User: My target is a DDE-type integrase/transposase/recombinase from the Bacteroidota/Chlorobiota group: MWATDITYIPMKNGFMYLMAIIDLYSRYVVHWSVSNSMEAEWCTKVFKEAVERQGAPKILNTDQGSQFTSEVFSKAVLAHSQLSMDGKGRATDNAFIERLWRTVKYEKVYLEPPTDGVHLYHILHSFFDEYNHKRRHNSIEDDRPKDRYFSCNPPRNNQVRAA

My starting design is a 79-residue minibinder: MSKYEKYFKEYLKEVEKPAKTLKEYLELADKLFDELVDFLKKNPAADPEENKEAMRLFKEAMKKEGQIFIDFLKRLKKQ

Folding the sequences together gives this model.
Amino acid sequence: MWATDITYIPMKNGFMYLMAIIDLYSRYVVHWSVSNSMEAEWCTKVFKEAVERQGAPKILNTDQGSQFTSEVFSKAVLAHSQLSMDGKGRATDNAFIERLWRTVKYEKVYLEPPTDGVHLYHILHSFFDEYNHKRRHNSIEDDRPKDRYFSCNPPRNNQVRAA
Amino acid sequence: MSKYEKYFKEYLKEVEKPAKTLKEYLELADKLFDELVDFLKKNPAADPEENKEAMRLFKEAMKKEGQIFIDFLKRLKKQ
Repeated sequence: MWATDITYIPMKNGFMYLMAIIDLYSRYVVHWSVSNSMEAEWCTKVFKEAVERQGAPKILNTDQGSQFTSEVFSKAVLAHSQLSMDGKGRATDNAFIERLWRTVKYEKVYLEPPTDGVHLYHILHSFFDEYNHKRRHNSIEDDRPKDRYFSCNPPRNNQVRAA
Repeated sequence: MSKYEKYFKEYLKEVEKPAKTLKEYLELADKLFDELVDFLKKNPAADPEENKEAMRLFKEAMKKEGQIFIDFLKRLKKQ
């Protein structure tokens, strides 16, 4: 099951939005993107890119935000997956993605406010690479998210085993 | 005032308590956030409308916590 959410990112001047899609089992951040607007078309593009890279989840969990209830987003998700809005994502699931936001903000954004979208992208690229591939997490038995994610979802040609 | 609004107000008061160092602040904030997550786990919403409101209040509390931290960093820079 994947969950997705959007948070605002304070910049040196103004703000931007960060969308991330996370695998709730492994804590792996499947895909992420930044934008200066919170448009349904942007959210749809982010989901489609995640599916292109990783394959589709069984379930995508979202809140009931207008960008996630839109026809363009809903149709794109339902073409591949079940869509759940706050019904499956218990408070603990939502709290996990809020902890991800706190981690990004406390470790990077608040300490070194991004100057522009390019700067923010490089900060986030480095952060999520380390988060996924190097950082161990107690909530997943001190594994790295990549280890847990790819044991269930082998990279490239990710197919259900015939055996 | 809902149980969520009441809890989040107290959470923010605890986060705002004085800390001398960045390390002290972050350790307290992490502990308080863990307690907040436990509260949400033990106090599930009764229906979808309550859940929607709880999540709205949760997001608002996280936004306010962010500002508390920014203000703390400004005070550290004055030292």

Where do they meet?

Expert: The binder's second and third helices lie against a mostly helical site. The target offers a small-residue patch around A91 and A95, a charged stretch at E98, R99 and R102, and an aromatic and hydrophobic patch at Y106, Y110 and L111. Nothing here is measured in a lab: both the structures and the effect of each substitution are computed.

User: With the K63L variant, does the binder become less sticky toward the target?

Expert: No, it is predicted to become stickier. K63, in the binder's third helix, has no steady target contact, whereas leucine rests against the target's Y8. Nonpolar contact with that ring plausibly explains the gain, though nearby contacts also shift, and binder K59 loses its salt bridge to target D63. This variant becomes the current lead.

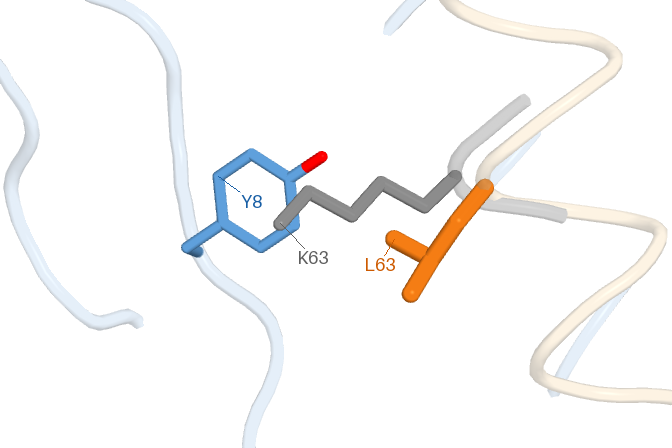
K63L beside target Y8, with the old side chain gray, the new one orange and the target's residues blue. Only one of the repeated predictions is pictured each time, with dashes for its possible hydrogen bonds; only those that persist from model to model count as bonds in the text.

User: Is the interaction with the target likely to be reinforced by F33M?

Expert: No, it is likely undermined, according to the prediction. At this second-helix position, both side chains lie against target R99 and R102, but the variant loses the contact between binder V37 and target A95. A flat ring may support the arginines better than a flexible chain does. F33 stays.

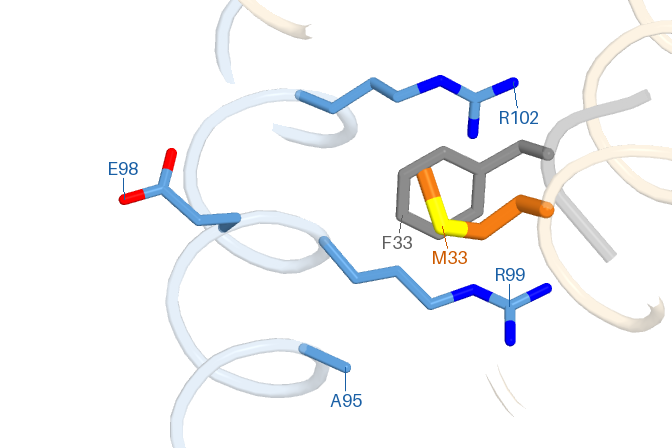
F33M with target A95, E98, R99 and R102.

User: Does M55N+E65D+G66E weaken binding?

Expert: No, it is predicted to strengthen it. All three sit in the binder's third helix. N55 hydrogen-bonds to target N94, which methionine only leans against. D65 keeps the salt bridge to target R102 and the hydrogen bond to Y106, adding a backbone hydrogen bond with that tyrosine.

Where G66 just grazes target Y110, E66 lies along K105 and Y110, forming a salt bridge with the lysine, a hydrogen bond with Y110 and a backbone hydrogen bond with Y106. These polar links probably outweigh a few contacts lost elsewhere, though no single substitution can take the credit. All three join K63L in the current lead.

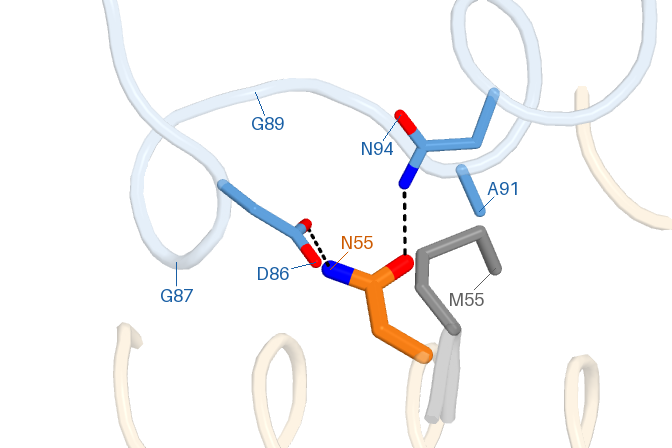
M55N with target D86, G87, G89, A91 and N94.

User: Would swapping the current lead for the L26V variant improve our hit?

Expert: No, it is a predicted setback. L26, in the binder's second helix, touches target Y106, and valine seems too short to reach it. The salt bridge from binder D30 to target R99 also disappears. L26 stays.

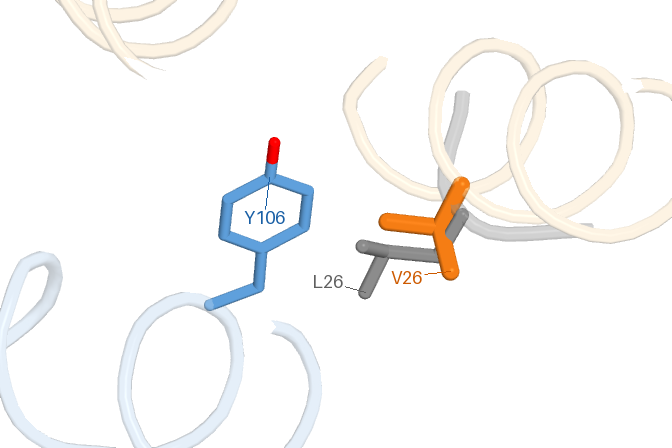
L26V beside target Y106.

User: Does F58R make the binder less sticky?

Expert: Yes, it is modelled as less sticky. The binder's third-helix F58 covers target A95 and E98. Arginine forms a salt bridge with E98 but gives up that packing, and binder N51 and N55 lose hydrogen bonds to target G89 and N94. The new charge pair apparently cannot repay those losses, so the current lead stands.

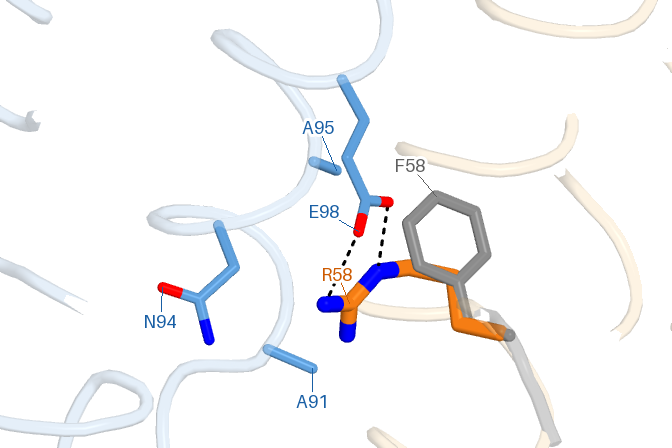
F58R with target A91, N94, A95 and E98.

User: Is N51Q likely to reinforce the interaction?

Expert: No, the prediction leaves it about as it is. N51, in the binder's third helix, hydrogen-bonds to the backbone of target G89, while the longer glutamine only brushes that loop. This suggests the bond contributes little by itself. N51 is kept.

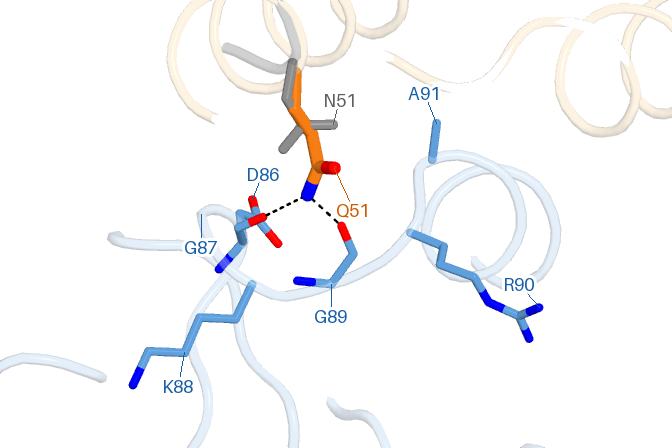
N51Q beside the target stretch from D86 to A91.

User: Does F58H+F69H+I70S weaken binding?

Expert: Yes, predicted binding falls sharply. In the current lead, binder F58 covers target A95 and E98, F69 meets Y106 and Y110, and I70 meets Y110. Making these third-helix residues more polar plausibly strips away hydrophobic packing. However, the variant cannot be placed reliably on the target, so its contacts are unknown, as is each substitution's share of the loss. None is kept.

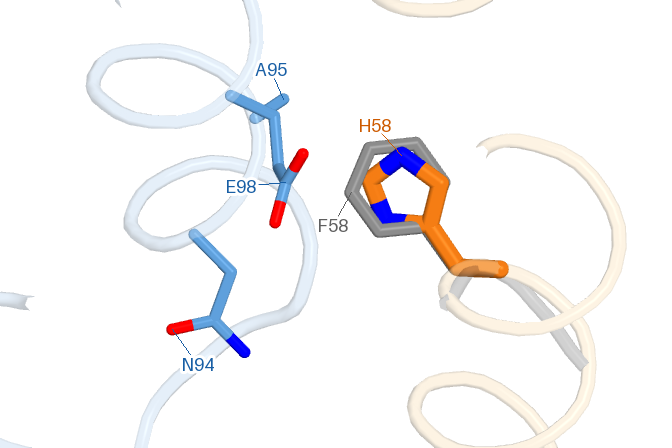
F58H, overlaid on the earlier design's pose, with target N94, A95 and E98.

User: Would switching to the F33D variant improve our hit?

Expert: No, a large setback is predicted. In the current lead, binder F33 nestles against target A95, R99 and R102. Aspartate might seem a natural partner for arginines, but no trustworthy bound arrangement emerges. The likely inference is that this spot needs broad nonpolar surface more than an opposite charge. F33 remains.

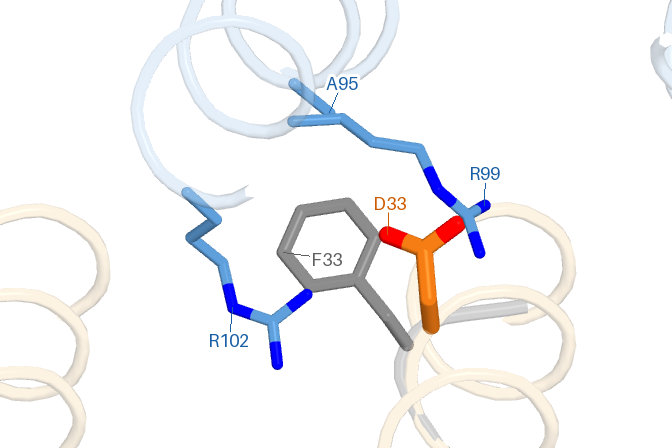
F33D, overlaid on the earlier design's pose, with target A95, R99 and R102.

User: With F33V, does the binder become less sticky?

Expert: Yes, far less sticky in the prediction. Valine still touches target R99 and R102 but loses A95, and binder D30 ends up near the like-charged target E107. Hydrophobicity alone seems insufficient here without the ring's size and shape. The current lead is unchanged.

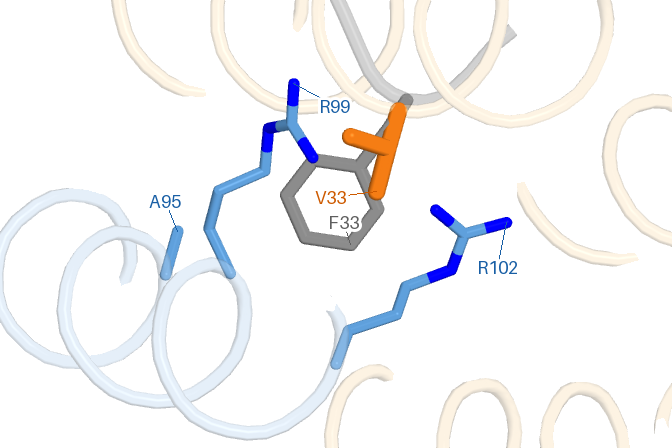
F33V with target A95, R99 and R102.

User: Is the interaction likely to be reinforced by D34E?

Expert: No, it is expected to be undermined. Either acid at this second-helix position pairs with target R99, but with glutamate, binder D30 loses its own salt bridge to that arginine. The extra length may disturb an arrangement in which two aspartates share one partner. D34 stays.

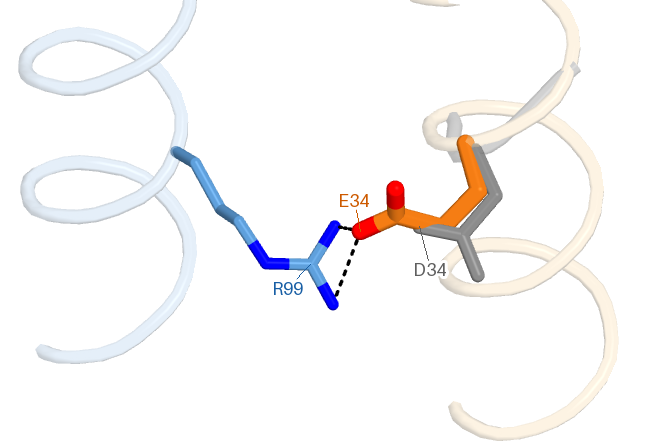
D34E beside target R99.

User: Does K9E+E60K+E66D weaken binding?

Expert: Yes, computed binding is much weaker. Binder positions 9, in the first helix, and 60, in the third, have no lasting target contact before or after. D66 keeps the salt bridge to target K105 and the contacts with Y110, but loses the packing along K105 and the backbone hydrogen bond with Y106. Shorter reach may matter, although the two charge reversals could also contribute indirectly. None is carried forward.

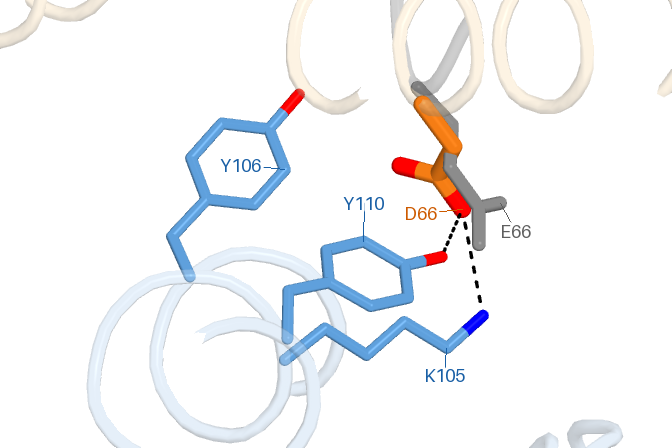
E66D with target K105, Y106 and Y110.

User: Would swapping the current lead for the F58V variant be an improvement?

Expert: No, it is predicted to be a lateral change. Valine holds on to target A95 while losing E98, which suggests that binder position 58 needs nonpolar contact but can do without a ring. The current lead stands.

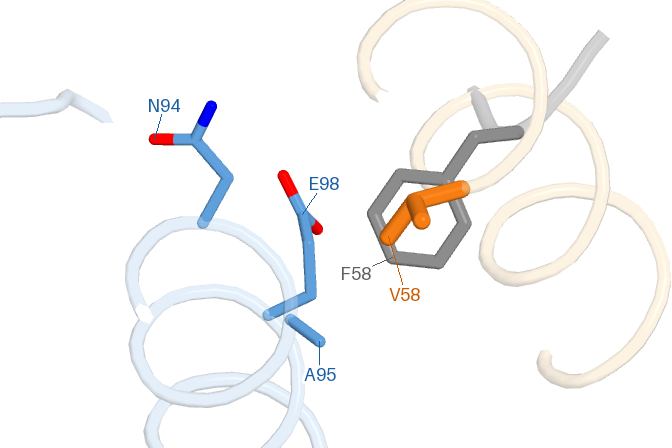
F58V with target N94, A95 and E98.

User: Does the L40E variant stick less well to the target?

Expert: Yes, it is modelled as much less sticky. L40, in the binder's second helix, sits against target A91. Glutamate touches both A91 and T92, so lost contact does not explain the drop. One possibility is the cost of partly burying a charge with no positive partner. L40 stays.

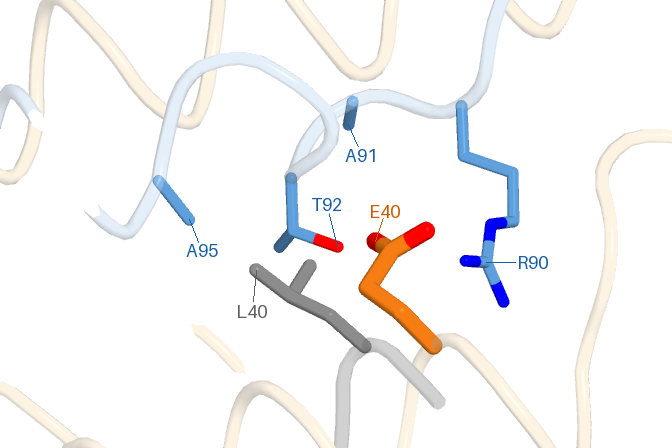
L40E with target R90, A91, T92 and A95.

User: Is F58L likely to reinforce the interaction?

Expert: Yes, the prediction has it reinforced. Leucine keeps phenylalanine's contacts with target A95 and E98 and adds N94, while binder A29 regains a backbone hydrogen bond with target R102. Leucine may fit this surface more closely than a rigid ring, reaching farther than valine while avoiding arginine's charge. F58L enters the current lead.

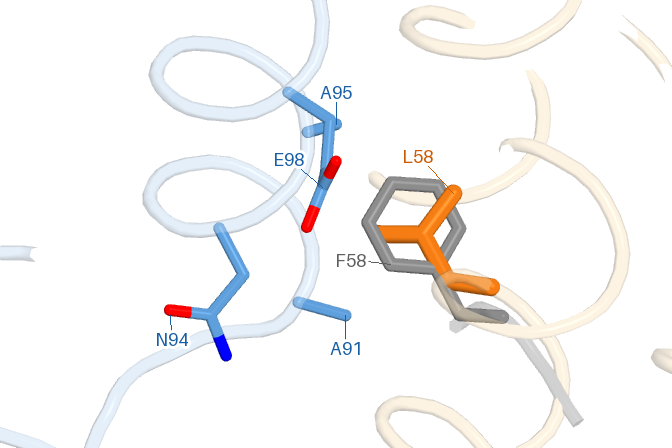
F58L with target A91, N94, A95 and E98.

User: Does A19Q+A29L+F33M weaken binding?

Expert: No, predicted binding looks unaffected. Binder position 19, in a loop, makes no steady target contact either way. In the second helix, L29 keeps the backbone hydrogen bond with target R102 and adds contact with Y106, while M33 retains R99 and R102 but loses A95. Since F33M alone is unfavorable in an earlier lead, L29 may be compensating, but no variant isolates it. These substitutions are not adopted.

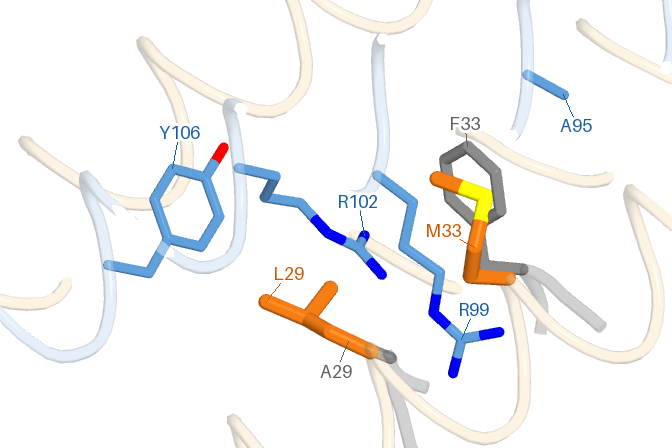
F33M and A29L with target A95, R99, R102 and Y106.

User: Which design comes out best overall?

Expert: The one carrying M55N+F58L+K63L+E65D+G66E, which has a confidently modelled interface and is predicted to bind far better than the start: MSKYEKYFKEYLKEVEKPAKTLKEYLELADKLFDELVDFLKKNPAADPEENKEANRLLKEAMLKDEQIFIDFLKRLKKQ

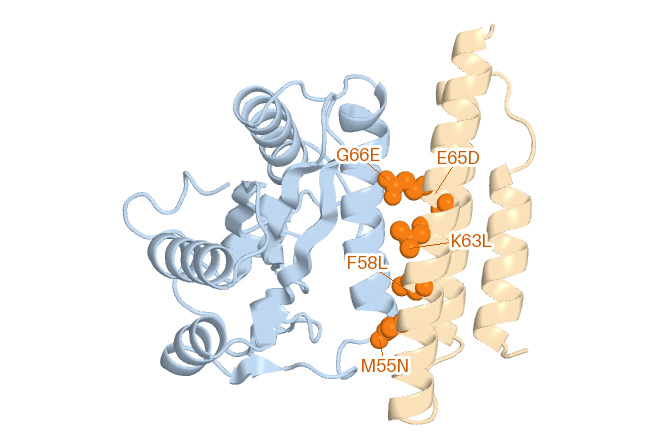
The whole final complex, with the target pale blue, the binder pale orange and side chains that differ from the start as orange spheres.

User: What does this target want from a binder?

Expert: The predictions favor well-fitted nonpolar side chains: an aromatic ring at binder position 33 against target A95, R99 and R102, and leucines at 26, 40, 58 and 63 against target Y106, A91, A95 and Y8, respectively. Binder F69, I70 and L73 cover the patch around target Y110, though their individual contributions are untested.

They also favor polar groups of suitable length. Binder D30 and D34 share target R99, while N55, D65 and E66, supported as a set, engage target N94, R102, K105, Y106 and Y110.

The predictions argue against shrinking binder positions 26 or 33, lengthening D34, or putting charge at 33, 40 or 58, even when an opposite charge lies nearby on the target.